# Reading a nanobody interface on a sulfur carrier protein

The binder, a nanobody, covers a strand, a neighbouring helix and part of the N-terminal segment of the molybdopterin synthase sulfur carrier subunit from Nesterenkonia. This surface mixes hydrophobic and charged side chains. All structures and binding changes here are computed, not measured.

Target: MSEHETRAVTVRLYAAAAEAAGTHELTVAVDQHPLPLTQLLEELSGRSRELARVCGQSSCLVNGTRTRAEAGTVRPGDIVDVLPPFAGG

Starting nanobody: EVQLLESGGGLVQAGDSLRLSCAASGRTISNYVMGWFRQAPGKEREFVAAIGSIDGSTYYADSVKGRFTISRDNAKNTVYLQMNSLKPEDTAIYYCAADRFEIPTGRYTDSSFDYWGQGTQVTVSS

Backbone model:
């Protein structure tokens, strides 16, 4: 079992969020206490103005379950998907 | 906020070894990915190495792989870069960097890191 699952949250970024971040996946080390989803999104948003805009318009899944930022928490081993609204090609 | 201070730079001969240190303050680095970048005169700053906080995964630029080793000591809040078999092309200002988010592919750029030190000069004479 990897140490990632005991200490880390995985963040998957899609479409405009991936473009803004320059990658499709990030991981972040967290303490054993649950981390509020709003705090995770604020940390992501603080990295650039474009990522802040995209994250503010995005839906989040925590372990595949649609989760409102103000209601969610994340724990080590969790996977968060950041899903911007669709934009046609 | 994380503050980073590099040390250990200097003038050495080709083939020598040198160890750089990066002391962090303000916050513990136990949850931060730590990295080293370098910038030679007239060139863009380039990635050298990174070490993750979660499982200690390490990543290296091809130009330094096998010669440089990144390590961390969380108890001392310090990250190191051991540089062996130094070459004149390793001459640069070396910067320590830190960020909360790791990139699993290891494809870091200078825009991947939030916090930066002021750099330490390494000069390798032939």
């Amino acid at each position: 079992m990897s140490e990632h699952e005991t200490r880390a949250v995985t963040v998957r970024l899609y479409a405009a969020a991936a473009e803004a971040a320059g990658t499709h996946e990030l991981t972040v080390a967290v303490d054993q206490h649950p981390l509020p989803l709003t705090q995770l999104l604020e940390e992501l948003s603080g990295r650039s103005r474009e990522l802040a805009r995209v994250c503010g318009q995005s839906s989040c899944l925590v372990n595949g379950t649609r989760t409102r930022a103000e209601a969610g928490t994340v724990r080590p081993g969790d996977i968060v998907d950041v899903l911007p609204p669709f934009a046609g090609g | 906020e994380v503050q980073l201070l590099e040390s250990g730079g200097g003038l050495v001969q080709a083939g020598d070894s040198l160890r750089l240190s990066c002391a962090a303050s303000g916050r513990t680095i136990s949850n931060y990915v730590m990295g080293w970048f370098r910038q030679a005169p007239g060139k863009e700053r380039e990635f050298v190495a990174a070490i993750g906080s979660i499982d200690g995964s390490t990543y290296y630029a091809d130009s330094v792989k096998g010669r440089f080793t990144i390590s961390r000591d969380n108890a001392k809040n310090t990250v190191y870069l051991q540089m062996n078999s130094l070459k004149p092309e390793d001459t640069a200002i070396y910067y320590c960097a830190a960020d909360r988010f790791e990139i699993p592919t290891g494809r870091y750029t200078d825009s991947s890191f939030d916090y930066w030190g002021q750099g330490t000069q390494v000069t390798v004479s032939s």

Residues are numbered sequentially along each chain, not by an antibody scheme. Each design makes swaps in the parent sequence, the best binder so far.

## 1. Arg100Asn

Problem: How does Arg100Asn change predicted affinity?

Solution: It falls. In CDR3, Arg100 forms a salt bridge with target Glu43 and a hydrogen bond to the backbone of target Ala29. Short, neutral asparagine probably cannot do both, though the variant has no reliable pose to inspect.

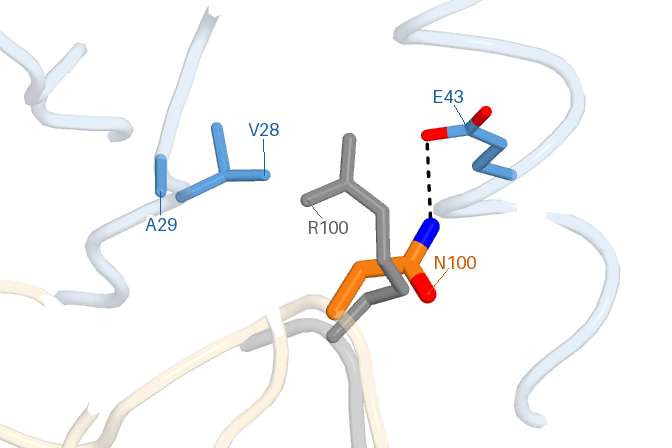
Arg100Asn with target Val28, Ala29 and Glu43, showing the old side chain in gray, the new in orange and the target in blue. Throughout, dashed lines are the polar contacts of just the one model drawn; the text follows the consensus of the predictions, so the two can differ.

## 2. Ile54His+Ser112Asn

Problem: Would Ile54His+Ser112Asn strengthen the binder's grip?

Solution: No, the predicted grip is far weaker. Ile54 in CDR2 rests against target His4, Ala8 and Ala29, while Ser112 in CDR3 grazes target Arg47. The variant cannot be placed confidently, and either swap could be responsible.

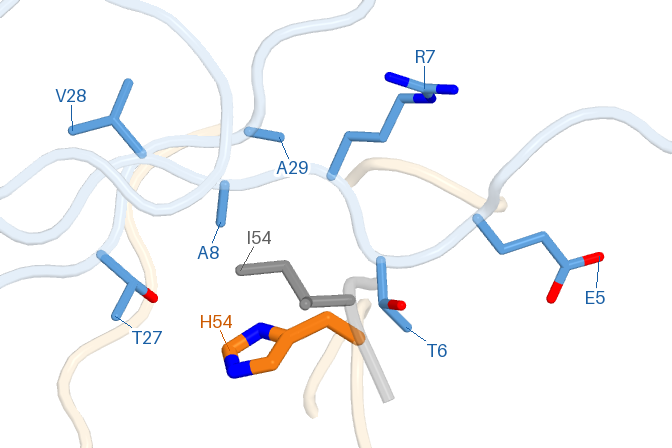
Ile54His near target Arg7, Ala8 and Ala29.

## 3. Ile54Val+Asp55His

Problem: How does Ile54Val+Asp55His compare with the parent sequence?

Solution: It probably matches the parent, which stays. The smaller valine gives up target His4 but keeps target Ala8 and Ala29, perhaps the more useful hydrophobic contacts. Neither residue at binder position 55 touches the target steadily.

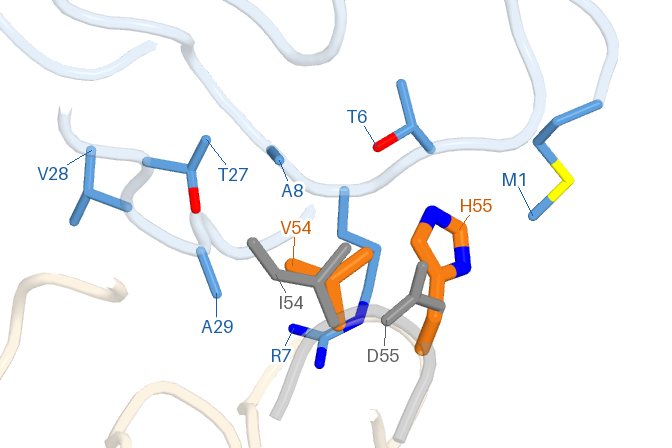
Ile54Val+Asp55His near target Arg7, Ala8 and Ala29.

## 4. Ser57Arg+Thr105Ser

Problem: How does Ser57Arg+Thr105Ser look for binding?

Solution: Promising: predicted binding improves, and both swaps enter the parent sequence. Position 57 in CDR2 has no lasting contact before or after. In CDR3, Ser105 newly brushes target Thr23, and Pro104 gains packing against target Leu26. The loop may settle better, but neither swap can be credited alone.

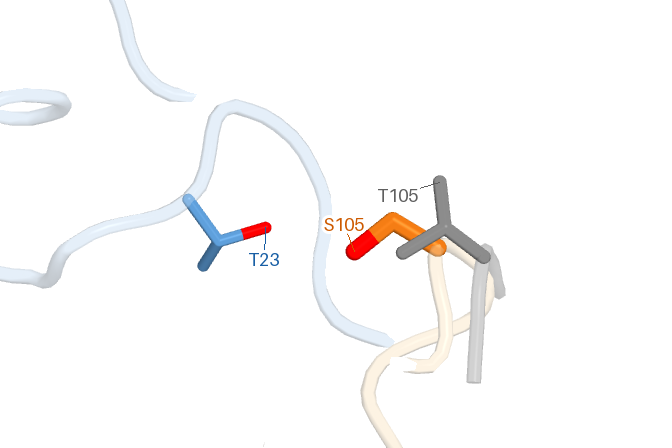
Thr105Ser near target Thr23.

## 5. Asp55Gly+Pro104Ile

Problem: Where should Asp55Gly+Pro104Ile rank against the parent sequence?

Solution: Below it in predicted binding. Pro104 lies against target Glu25 and Leu26, whereas isoleucine meets Glu25 and Thr27. Gly55 loses a faint contact with target His4, and binder Ile54 gains target Glu3 and Arg7. Both swaps allow more backbone freedom, a possible cost.

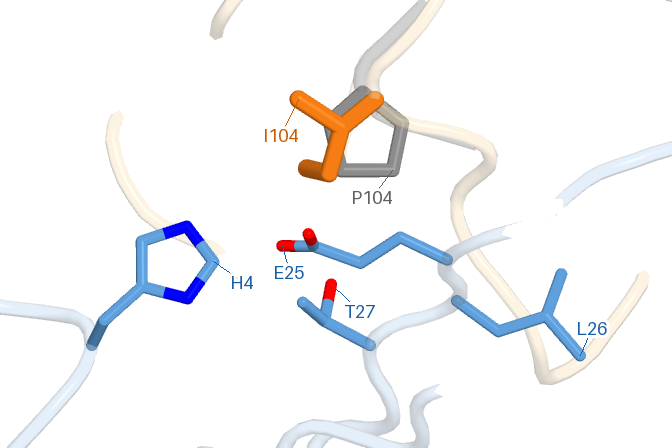
Pro104Ile near target Glu25, Leu26 and Thr27.

## 6. Asp114Gly

Problem: Does Asp114Gly strengthen the binder's hold?

Solution: Yes, predicted binding strengthens, and the swap joins the parent sequence. Neither residue at this CDR3 position makes steady target contact, so the contacts offer no explanation. A change in loop shape or overall charge may help.

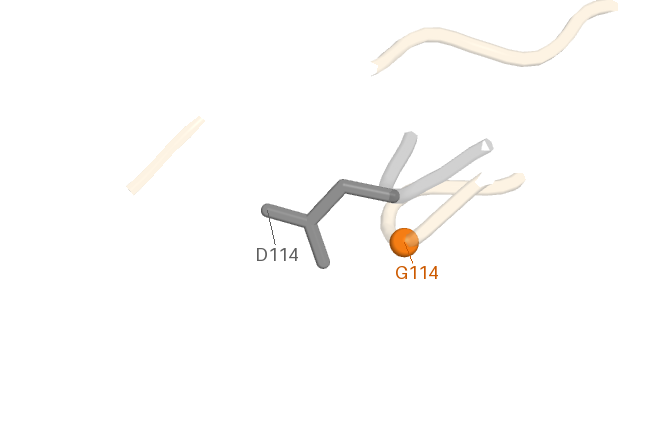
Asp114Gly, with no target residue close enough to draw.

## 7. Ser53Lys

Problem: What does Ser53Lys do to predicted affinity?

Solution: It falls sharply. Ser53 in CDR2 hydrogen-bonds through its backbone to target Arg7. The lysine variant has no dependable pose, but a bulkier side chain may crowd this close approach, and its charge may repel the arginine.

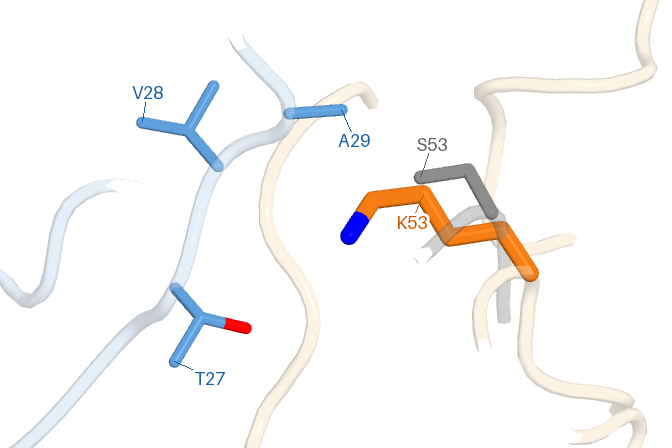
Ser53Lys near target Thr27, Val28 and Ala29.

## 8. Asn31Phe

Problem: Would Asn31Phe tighten the grip on the target?

Solution: No, predicted binding stays roughly level, and the parent is kept. Asn31 in CDR1 hydrogen-bonds to target Arg7 and Asp31 and touches target Ala29. Phenylalanine instead lies across target Ala29, Val30 and Asp31, so packing appears to offset the lost bonds.

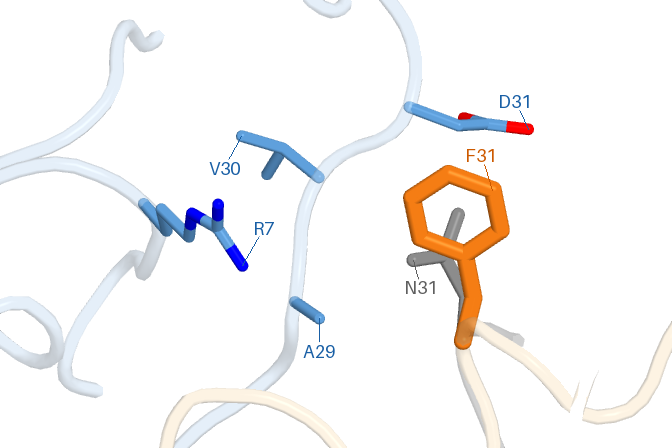
Asn31Phe near target Arg7, Ala29, Val30 and Asp31.

## 9. Asp55Glu+Glu102Leu

Problem: How does Asp55Glu+Glu102Leu perform against the parent sequence?

Solution: It is predicted to do far worse. Leu102 in CDR3 preserves the backbone-to-backbone hydrogen bond with target Thr27, while position 55 shifts its light contact from target Glu3 to Ser2 and Glu5. Binder Ile54 gains target Arg7, but Ser53 loses its bond to that arginine and Pro104 leaves target Leu26. Either swap could drive this rearrangement.

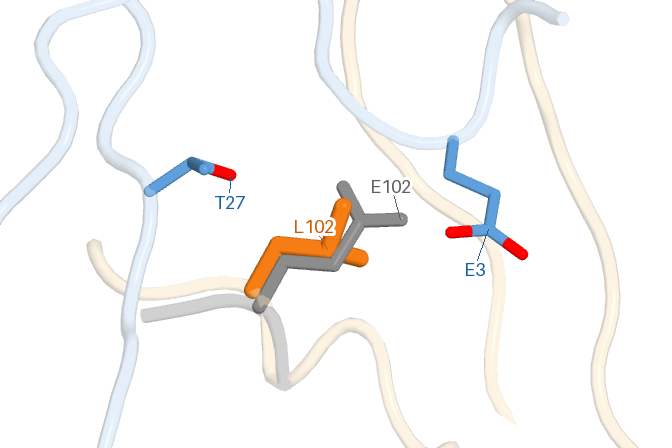
Glu102Leu near target Glu3 and Thr27.

## 10. Ser112Arg

Problem: What is the binding outlook for Ser112Arg?

Solution: Poor: predicted binding deteriorates greatly. Serine only skims target Arg47. Arginine adds a backbone hydrogen bond to it but brings two positive charges together, and binder Pro104 loses target Leu26. Repulsion and crowding plausibly outweigh the new bond.

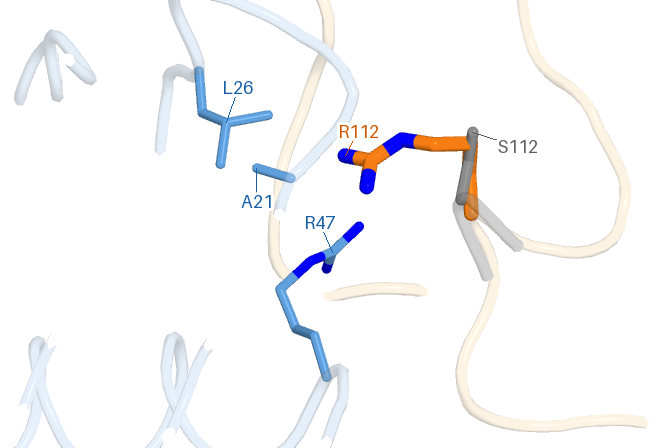
Ser112Arg near target Ala21, Leu26 and Arg47.

## 11. Phe101Leu

Problem: How should Phe101Leu rank against the parent sequence?

Solution: Far below it in predicted binding. Phe101 in CDR3 sits between the target's strand and helix, touching Leu26, Val28, Leu40, Glu43, Leu44 and Arg47. Leucine misses Val28 and Leu40, although binder Asp99 gains packing on target Arg47. This largely hydrophobic pocket seems to need the ring's reach.

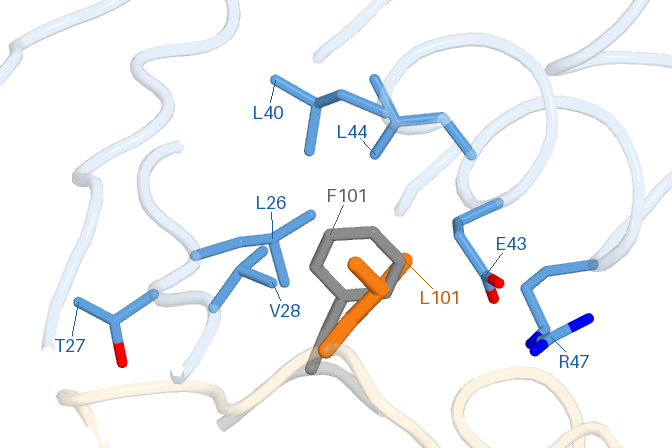
Phe101Leu among target Leu26, Val28, Leu40, Glu43, Leu44 and Arg47.

## 12. Asn31His+Ser53Trp

Problem: Does Asn31His+Ser53Trp make the binder hold more firmly?

Solution: No, predicted binding weakens. His31 keeps target Ala29 and the bond to target Asp31, but both swapped positions lose their bonds to target Arg7. Trp53 covers target Ala8, Val28 and Ala29, apparently pushing binder Ile54 off the alanines and onto target Thr27. Binder Pro104 also leaves target Leu26. The two swaps' effects cannot be separated.

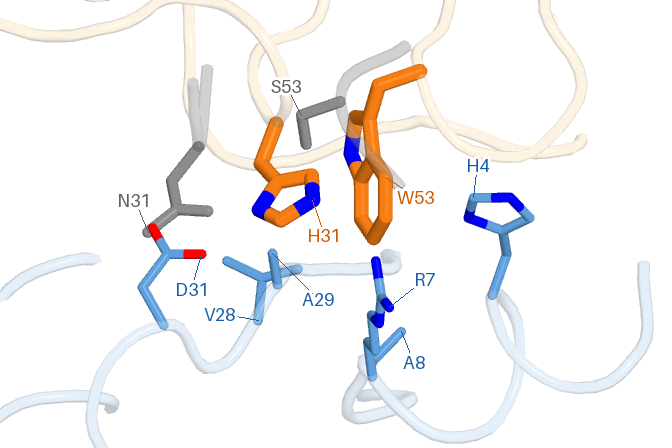
Asn31His+Ser53Trp near target Arg7, Ala8, Val28, Ala29 and Asp31.

## 13. Asp99Asn

Problem: How does predicted affinity respond to Asp99Asn?

Solution: It drops steeply. Asp99 in CDR3 forms a salt bridge with target Arg47, which asparagine hardly reaches. The two side chains are nearly the same shape, so the negative charge is probably what counts.

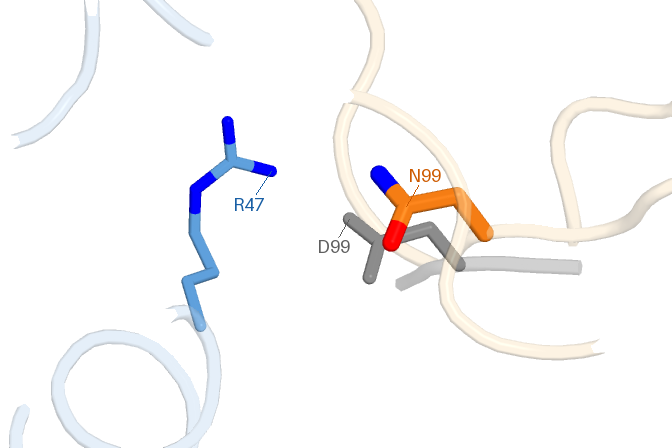
Asp99Asn near target Arg47.

## 14. Asp55Asn+Ser112Tyr

Problem: Would Asp55Asn+Ser112Tyr give a stronger grip?

Solution: No, the modelled grip is much weaker. Asn55 loses a marginal contact with target Glu3, and Tyr112, like serine, only grazes target Arg47. Binder Pro104 again loses target Leu26. Bulk at position 112 may disturb CDR3, but the paired swaps leave this uncertain.

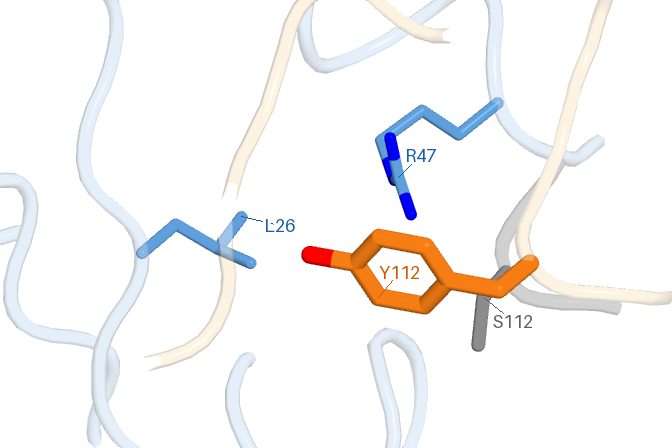
Ser112Tyr near target Leu26 and Arg47.

## 15. Arg100Gln

Problem: How does Arg100Gln measure up to the parent sequence?

Solution: It is predicted to fall far short. In this parent, Arg100 packs against target Val28 and Glu43 as well as making its salt bridge and hydrogen bond. Glutamine makes only glancing contact with target Thr27, Val28 and Glu43, suggesting that polarity alone is insufficient.

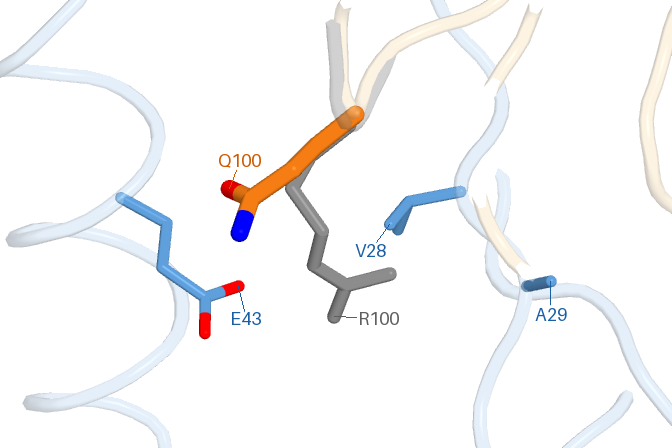
Arg100Gln near target Val28, Ala29 and Glu43.

## 16. Arg100Phe

Problem: How does Arg100Phe look for binding?

Solution: Poor, with a large predicted loss. The ring packs against target Val28, Leu35 and Glu43 but supplies neither of arginine's polar links. Binder Arg27 forms its own salt bridge with target Glu43, which apparently does not compensate.

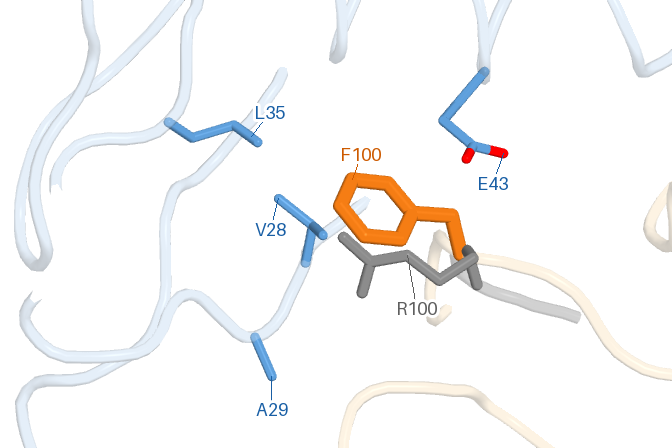
Arg100Phe near target Val28, Ala29, Leu35 and Glu43.

## 17. Arg100Leu

Problem: Where does Arg100Leu rank against the parent sequence?

Solution: Far lower in predicted binding. Leucine retains only the packing on target Val28 and Glu43. Binder Arg27, Tyr32 and Tyr115 make new polar contacts with that glutamate, while Phe101 loses target Arg47 and Pro104 loses target Leu26. Arginine's combination of reach, charge and hydrogen bonding seems hard to replace.

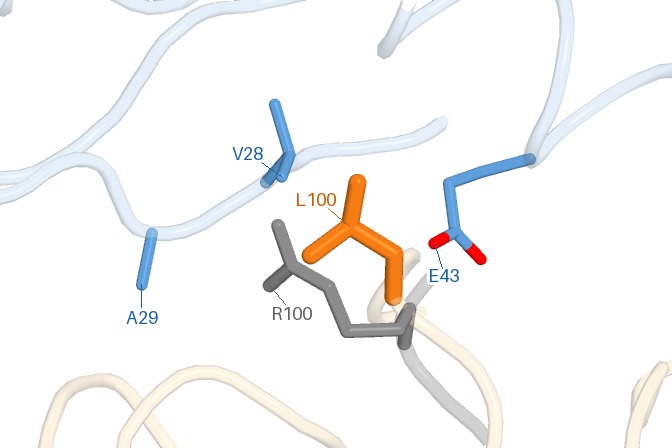
Arg100Leu near target Val28, Ala29 and Glu43.

## 18. Ser30Arg+Pro104Ile

Problem: Does Ser30Arg+Pro104Ile strengthen the hold on the target?

Solution: No, predicted binding is about unchanged, and the parent stays. Ser30 in CDR1 just brushes target Arg7. Arginine packs and forms a salt bridge with target Asp31, but sits near the like-charged Arg7. Ile104 gives up target Glu25 and Leu26 for a light touch on Thr27. Gains and losses may cancel.

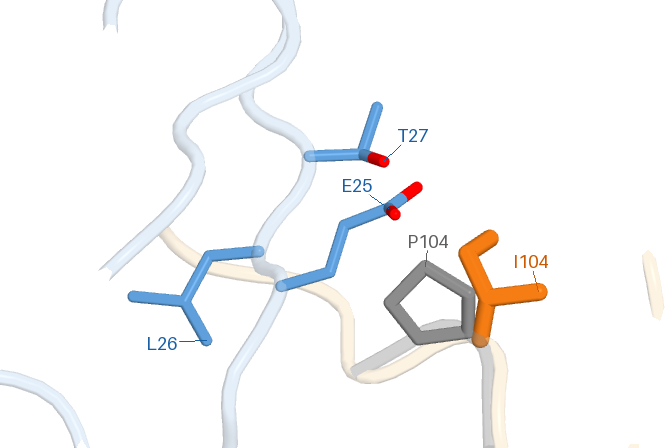
Pro104Ile near target Glu25, Leu26 and Thr27.

## What the target wants

The best sequence is design 6, carrying Ser57Arg+Thr105Ser+Asp114Gly. It is predicted to bind far better than the start, with moderate confidence in the interface.

Final nanobody: EVQLLESGGGLVQAGDSLRLSCAASGRTISNYVMGWFRQAPGKEREFVAAIGSIDGRTYYADSVKGRFTISRDNAKNTVYLQMNSLKPEDTAIYYCAADRFEIPSGRYTDSSFGYWGQGTQVTVSS

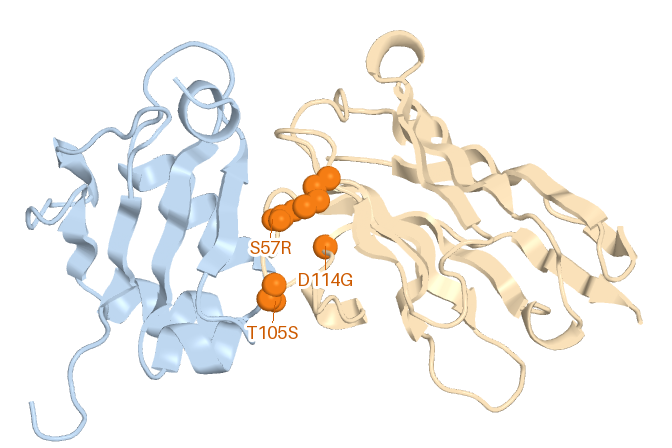
The final complex, with the target pale blue, the binder pale orange and the side chains that differ from the start as orange spheres.

The predictions favor keeping the CDR3 core: negative Asp99 opposite target Arg47, long and positive Arg100 reaching target Glu43 and the Ala29 backbone, and aromatic Phe101 filling the pocket between strand and helix. Beside them, binder Glu102 pairs with the backbone of target Thr27, and Pro104 rests on target Glu25 and Leu26.

In CDR2, they favor a small residue at 53 and a branched hydrophobic one at 54, against target Ala8 and Ala29. Binder position 31 accepts either hydrogen bonding or aromatic packing. The predicted gains come from swaps with little or no direct target contact. The changes to avoid are neutralizing binder positions 99 or 100, shrinking 101, enlarging 53, and placing bulk, particularly with a positive charge, at 112 beside target Arg47.